# A nanobody against Sjogrens syndrome scleroderma autoantigen 1

Target, Sjogrens syndrome scleroderma autoantigen 1 from Thermoprotei: MERGSSSELVKRMSELLKAGAAMLAETCPSCGSPLFKLRGGEIICPLHGKVFLVRSEEEASTASVISVLSKIEDLASVKMMELVKRLSSNNDPLDLEALAKWLEIVQRIQDIKKSLSQPSAAHAQKTERSKQEREKE

Starting nanobody, numbered sequentially along the chain: QVQLQESGGGLVQPGGSLRLSCAASGSIFSILMMGWYRQVPGKERELVATITDGDETFFADSARGRFTISRGNAKNTVYLQMNNLKPEDTAVYYCWSLYGYNNFRRTWGQGTQVTVSS

Co-folded model of the target and the binder:
């Protein structure tokens, strides 16, 4: 059961607020968390670290795709919770199969979102022969 | 999805008090945080107060000591008690909620005007 992502987010947001970071109106493109501006001006996602806010036509198109993918993940979370409840009281093979399929869908969505967020691949220099990560100057 | 309904704004004299309320509906079991921002025309929005699903509270410096935030019995309603109001507290106040499981969303209320006349 996944609970850890939501609990970890709230814990990290609380720490940022105690440290005086400003919670922004903008959200992380990967997970939807509010972004935080540190006192030095750096903008971070509590779960994904440093984030650059870029205003471009490509960003607008990407945000639309991420929005749709996020709606599918929200649906998946609801459906998987229903399956977990049923599996807690019995062991129906069809419910297990449905859960496995939802997990595959979620994994594919996370991979797509990660791929769309590659501009900040400073740590993944070798993964794709990254031809030009934007802020590596 | 979560929808928010604010109430309680209005006109008050300096030194007065107001209590804002915000009721959430929809997917309320996934709510992680609720609170208020405020915005003065021509200025950036600022966080006023927030409360986590574990009842930990945070306040902007301008609100600390004068405002309190609390949760109702059903946990889907929050209240902002604003005491000793000053003209600089005049703003549109927006209830705000963060919710979700793996993909988080933030939703805003329509805003409620608070005016402290000097």
């Amino acid at each position: 059961m996944e609970r850890g992502s939501s609990s970890e987010l709230v814990k990290r947001m609380s720490e940022l607020l105690k440290a005086g970071a400003a919670m922004l109106a903008e959200t992380c493109p990967s997970c939807g968390s509010p972004l935080f501006k540190l006192r030095g001006g750096e903008i971070i996602c509590p779960l994904h670290g440093k984030v650059f806010l870029v205003r471009s036509e490509e960003e607008a198109s990407t945000a639309s795709v991420i929005s749709v993918l996020s709606k599918i993940e929200d649906l998946a979370s609801v459906k998987m919770m229903e399956l977990v409840k049923r599996l807690s009281s019995n062991n129906d093979p069809l419910d297990l199969e449905a859960l496995a399929k939802w997990l595959e869908i979620v994994q594919r969505i996370q991979d797509i979102k990660k791929s769309l967020s590659q501009p900040s691949a400073a740590h993944a220099q070798k993964t794709e022969r990254s031809k030009q990560e934007r802020e590596k100057e | 999805q979560v929808q928010l309904q604010e109430s309680g704004g209005g006109l008050v004299q300096p030194g007065g008090s107001l209590r804002l309320s915000c009721a959430a509906s929809g997917s309320i079991f996934s709510i992680l945080m609720m609170g208020w921002y405020r915005q003065v025309p021509g200025k950036e929005r600022e966080l006023v107060a927030t409360i986590t699903d574990g009842d930990e509270t945070f306040f902007a410096d301008s609100a600390r000591g004068r405002f309190t935030i609390s949760r109702g019995n059903a946990k889907n309603t929050v209240y902002l008690q604003m005491n000793n109001l000053k003209p600089e507290d005049t703003a549109v106040y927006y209830c705000w909620s963060l919710y979700g499981y793996n993909n988080f969303r933030r939703t805003w209320g329509q805003g409620t005007q608070v005016t402290v006349s000097s």

All structures and binding outcomes here are computed predictions, not measurements.

## The CDR loops and the target's N-terminal helix

Q: What does L32Y+E56N, in binder CDR1 and CDR2, do to the starting design?

A: The pair is expected to hurt badly. In the start, L32 packs against target S6 and V10, and E56 forms a salt bridge with target K18. The variant cannot be placed reliably on the target. Added bulk at 32 or lost charge at 56 could be responsible, so the start remains the incumbent.

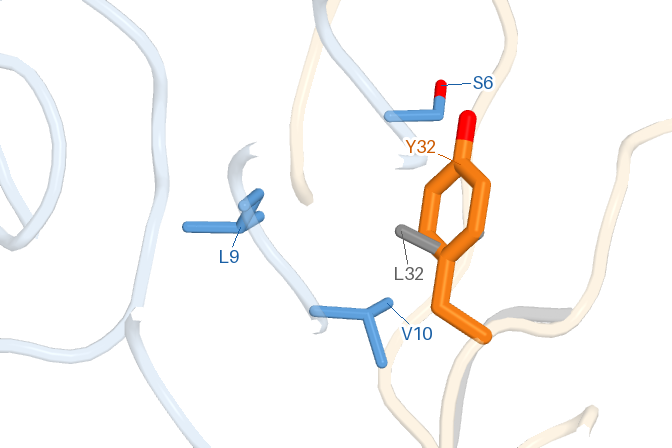
L32Y laid onto the earlier pose near target S6, L9 and V10, with the old side chain gray, the new one orange and target residues blue. Throughout, dashed lines are the polar contacts of just the one model drawn; only those that persist from model to model count as bonds in the text.

Q: How does Y101V in CDR3 fare?

A: Predicted binding stays about level. Binder Y101 hydrogen-bonds to target S6 through its backbone and rests against target S77. Valine keeps a backbone bond to S6 but gives up S77, while binder N103 loses target S70, E73 and K113. Those outlying contacts appear dispensable, and the incumbent stays.

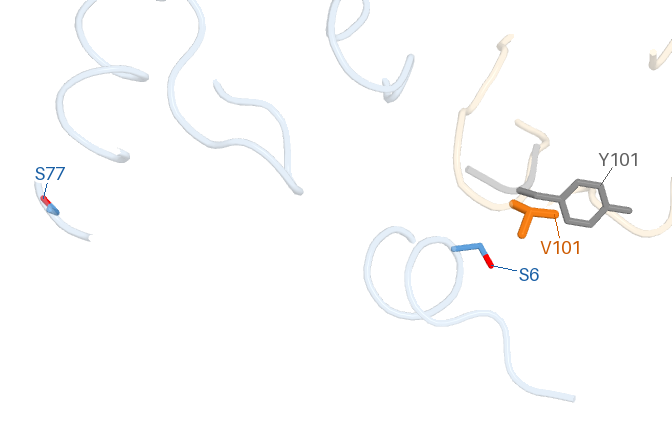
Y101V with target S6 and S77.

Q: What about N102D, next along the loop?

A: It is expected to make little difference and is not kept. Binder N102 only grazes target S5, C31 and S77, and aspartate grazes S5 alone. So loosely engaged a position probably has little to gain or lose from a charge.

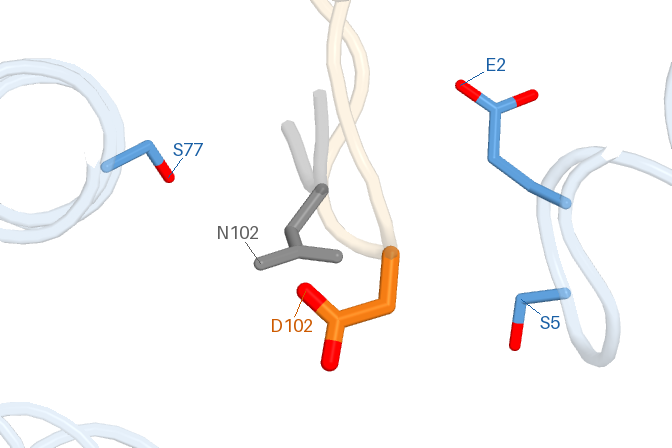
N102D with target E2, S5 and S77.

Q: What follows from Y101F, which removes a hydroxyl?

A: The prediction hardly moves, so Y101 stays. Phenylalanine merely brushes target E2, S5 and S6, without the earlier backbone bond or S77 packing. Binder N102 gains a hydrogen bond to target S5, which may compensate.

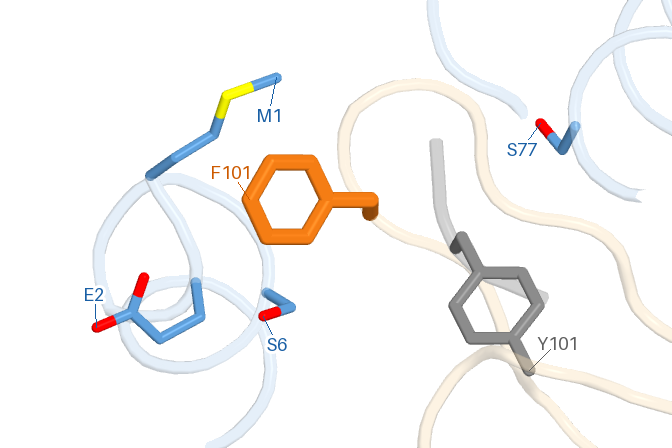
Y101F with target M1, E2, S6 and S77.

Q: How does L32Y behave alone?

A: It is expected to hurt, and is dropped. Leucine's fit against target S6 and V10 gives way to an uncertain pose, suggesting that a large ring suits this spot poorly. The setback is smaller than with L32Y+E56N, which hints that the salt bridge from binder E56 matters too.

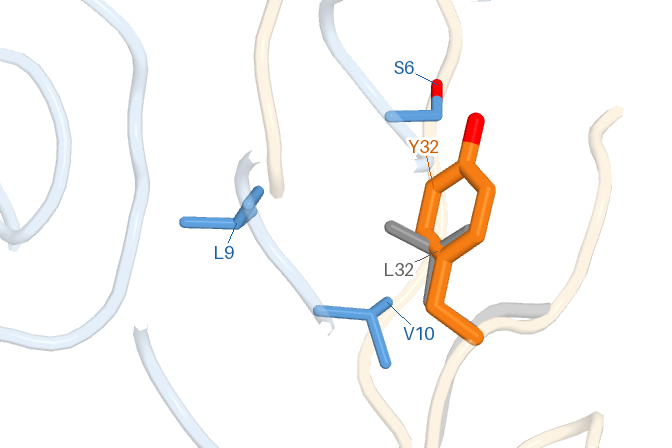
L32Y laid onto the earlier pose near target S6, L9 and V10.

## Around target V10, M13 and P34

Q: What is the effect of M33F in CDR1?

A: This change is expected to help, and the variant becomes the incumbent. Methionine packs on target M13 only, whereas phenylalanine covers both V10 and M13. A broad, nonpolar ring plausibly buries more of this hydrophobic helix face. Binder N102 and F104 also gain contact with target S5, while contacts with target S70, E73 and S77 fall away.

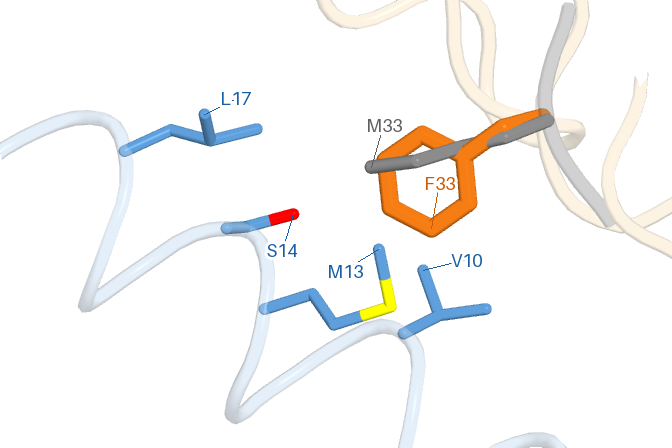
M33F with target V10, M13, S14 and L17.

Q: How does the incumbent respond to F104M in CDR3?

A: The change is expected to hurt severely and is discarded. Binder F104 nestles among target S5, S6, L9, C31, S33 and L47, and its backbone hydrogen-bonds to that of C31. With methionine, no dependable pose emerges. The rigid ring probably fills this site between helix and loop in a way a flexible chain cannot.

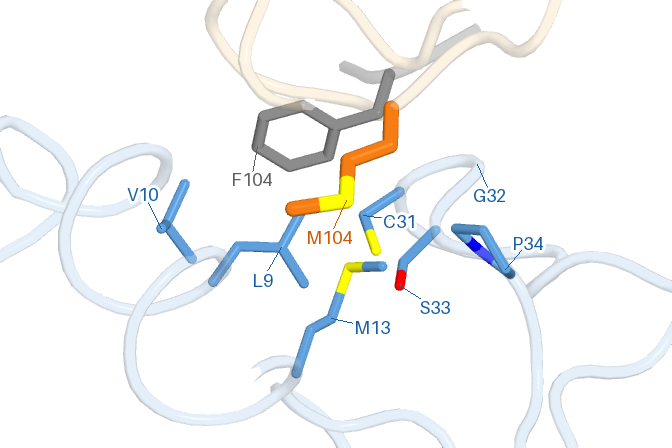
F104M laid onto the earlier pose near target L9, M13, C31, S33 and P34.

Q: What comes of F33L+G100W, spanning CDR1 and CDR3?

A: Together they are expected to hurt greatly, and neither is kept. Binder F33 covers target V10 and M13, and G100 lies just at the edge of target S6. The variant has no convincing placement. Leucine may cover too little, or tryptophan may crowd the loop, but the pair does not separate these possibilities.

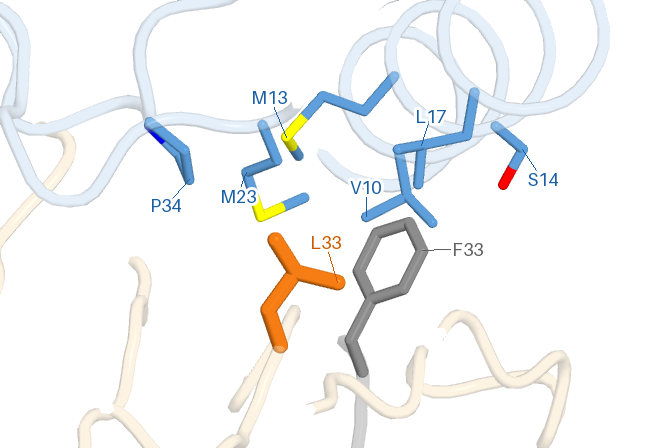
F33L with target V10, M13, L17 and M23.

Q: And F33Y, which adds a hydroxyl to the ring?

A: That is expected to hurt heavily, so F33 stays. The packing on target V10 and M13 is replaced by an unresolved pose. A likely reason is that the hydroxyl meets a tight, greasy patch with no partner to bond to.

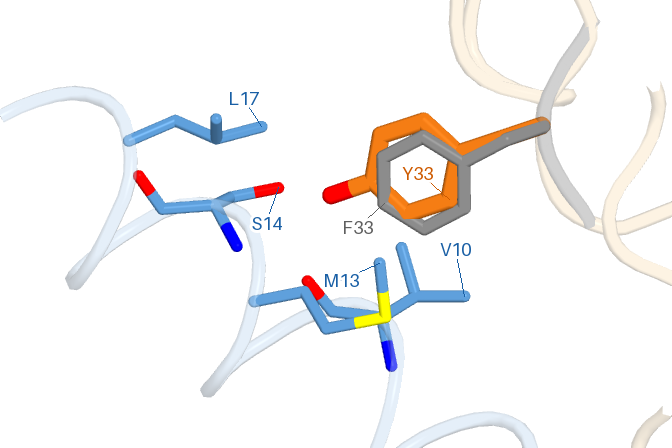
F33Y laid onto the earlier pose near target V10, M13, S14 and L17.

Q: Where does R106I, late in CDR3, leave the design?

A: Predicted binding is essentially unchanged, and the incumbent stands. Arginine hydrogen-bonds to the backbone of target L24 and A25 and packs on P34. Isoleucine keeps P34 and adds T27, while binder W108 picks up target A25. Nonpolar packing seems to make up for the lost bonds.

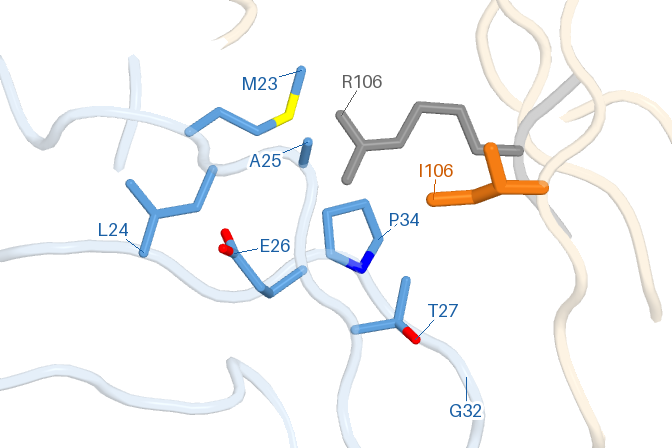
R106I with target L24, A25, T27 and P34.

Q: What happens with L32W in CDR1?

A: Tryptophan is expected to hurt and is set aside. It retains leucine's contacts with target S6 and V10 and adds S7, but the pose shifts. Binder F33 and Y37 gain target M23 and L24 respectively, while binder T52, Y101 and N102 lose their hold on the target helix. As with tyrosine, the bulk seems hard to accommodate.

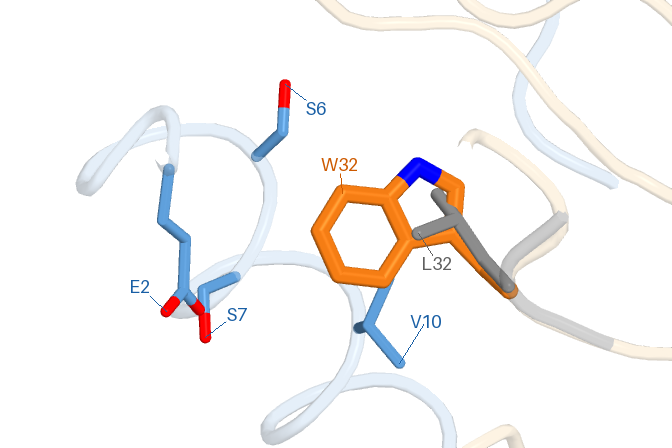
L32W, with the old binder laid onto the new pose, near target S6, S7 and V10.

Q: What does G100Y do in CDR3?

A: It is expected to hurt, so glycine remains. Either residue only skims target S6. Some contacts appear with target L24, C31 and G32, but binder Y101 and N102 lose their hydrogen bonds to target S6 and S5. Glycine may permit a loop shape that tyrosine disfavors.

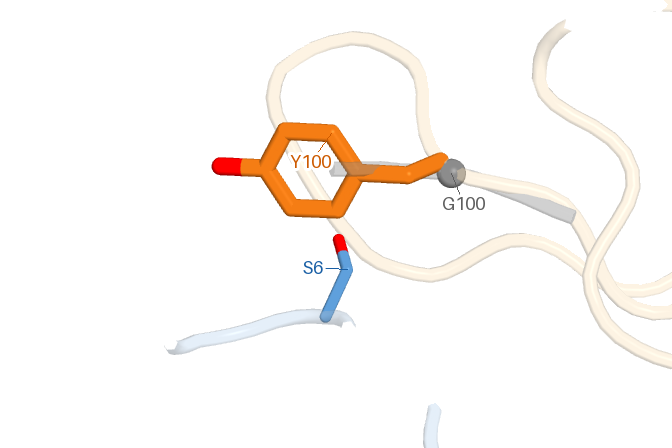
G100Y with target S6.

Q: How does F33Y+L98S, in CDR1 and CDR3, turn out?

A: The combination is expected to hurt sharply and is not adopted. In the incumbent, F33 packs on target V10 and M13, and L98 on target M13 and P34. The variant makes both positions more polar and has no trustworthy pose. Since F33Y alone is already very damaging, the effect of L98S is unknown.

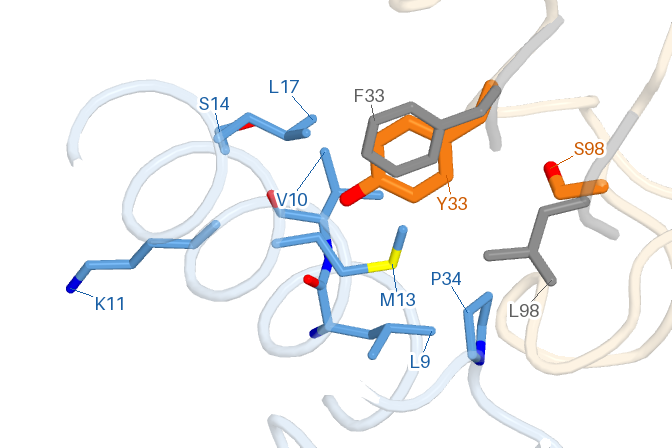
F33Y+L98S laid onto the earlier pose near target V10, M13, L17 and P34.

## CDR3 and the helix face toward target K18

Q: What results from placing a charge in CDR3 with Y101E?

A: The expected effect is neutral, and the incumbent is retained. Glutamate makes the same backbone-to-backbone hydrogen bond with target S6 as tyrosine. That bond uses neither side chain, which may explain the tolerance.

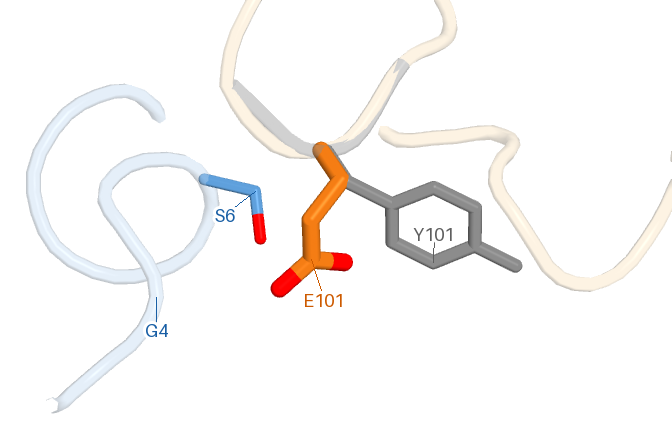
Y101E with target G4 and S6.

Q: What does the CDR3 pair L98V+N103R bring?

A: It is expected to help, and both changes enter the incumbent. Valine keeps leucine's packing on target M13 and P34. Where N103 only brushes target S30 and C31, the longer arginine bonds to the S30 backbone and packs on C31. Binder F33, Y37 and W96 gain target L17, M23 and M13 respectively, though Y101 loses its bond to the target S6 backbone. Closer seating or arginine's reach could explain the gain, and neither change can be credited alone.

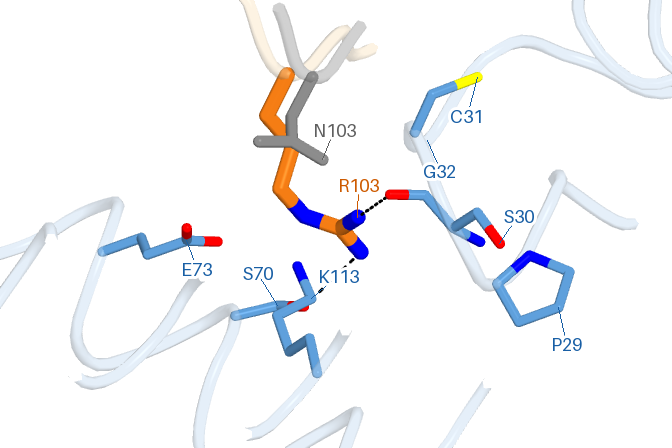
N103R, with the old binder laid onto the new pose, near target S30, C31 and G32.

Q: How does Y101N fare on this incumbent?

A: It is expected to hurt and is left out. Asparagine still bonds to target S6 through its backbone, although binder G100 loses its own bond to S6 and binder T52 leaves target V10. Given that valine, phenylalanine and glutamate are neutral here in earlier designs, the contacts do not clearly explain the decline.

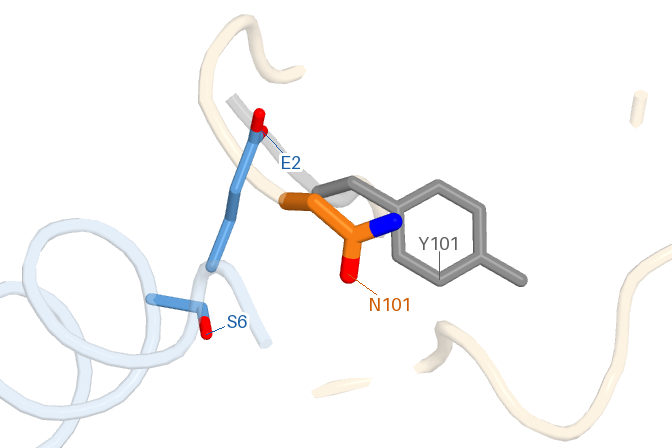
Y101N with target E2 and S6.

Q: What is the consequence of F33R in CDR1?

A: Arginine is expected to hurt drastically, and F33 is kept. The ring now spans target V10, M13 and L17, whereas the variant finds no credible pose. Burying a charge against three hydrophobic side chains is probably costly, in line with the tyrosine result.

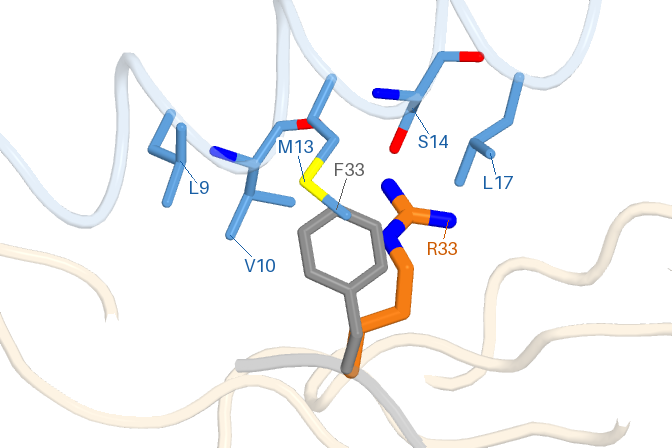
F33R laid onto the earlier pose near target V10, M13 and L17.

Q: What does F58I in CDR2 do?

A: Isoleucine is expected to help, giving a new incumbent. Phenylalanine packs on target L17 and K18, and isoleucine holds both while adding S14. The compact, branched side chain may fit this stretch of helix more closely. The gain comes despite binder G100 and Y101 losing backbone bonds to target S6.

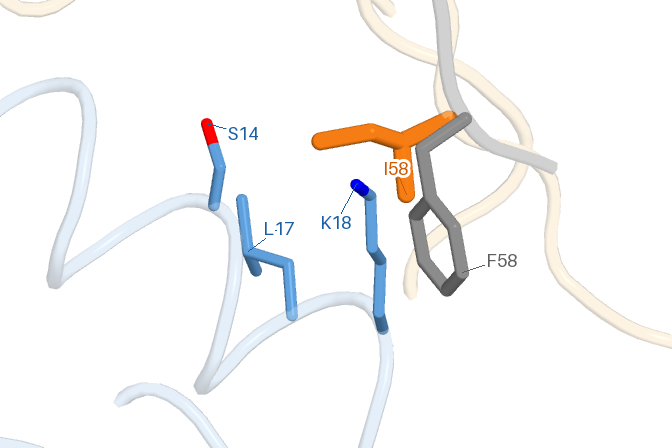
F58I, with the old binder laid onto the new pose, near target S14, L17 and K18.

## The assembled interface

The best design carries M33F+F58I+L98V+N103R. It has a confidently modelled interface and is predicted to bind far better than the start.

Final sequence: QVQLQESGGGLVQPGGSLRLSCAASGSIFSILFMGWYRQVPGKERELVATITDGDETIFADSARGRFTISRGNAKNTVYLQMNNLKPEDTAVYYCWSVYGYNRFRRTWGQGTQVTVSS

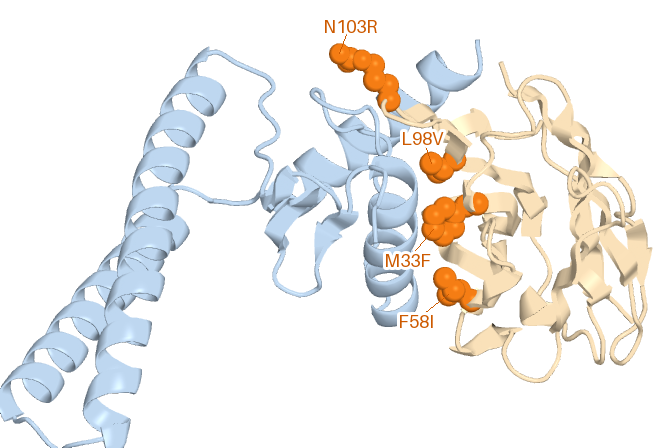
The final complex, with the target pale blue, the binder pale orange and side chains that differ from the start as orange spheres.

The predictions favor nonpolar coverage of the target helix: binder F33 over V10, M13 and L17, and binder I58 against S14, L17 and K18. Binder V98 and W96 link target M13 to P34 and M23 respectively. At the other end, binder F104 fills the site by target L9 and C31, where its ring appears essential.

They also favor keeping leucine at binder 32, glycine at 100 and, less certainly, an acid at 56 facing target K18. R103 is supported only together with V98, and is not among the main contacts in the final model. Binder positions 101, 102 and 106 allow some variation.

The changes they disfavor are a hydroxyl or positive charge at binder 33, large aromatics at 32 or 100, methionine at 104 and, in the one setting tested, asparagine at 101.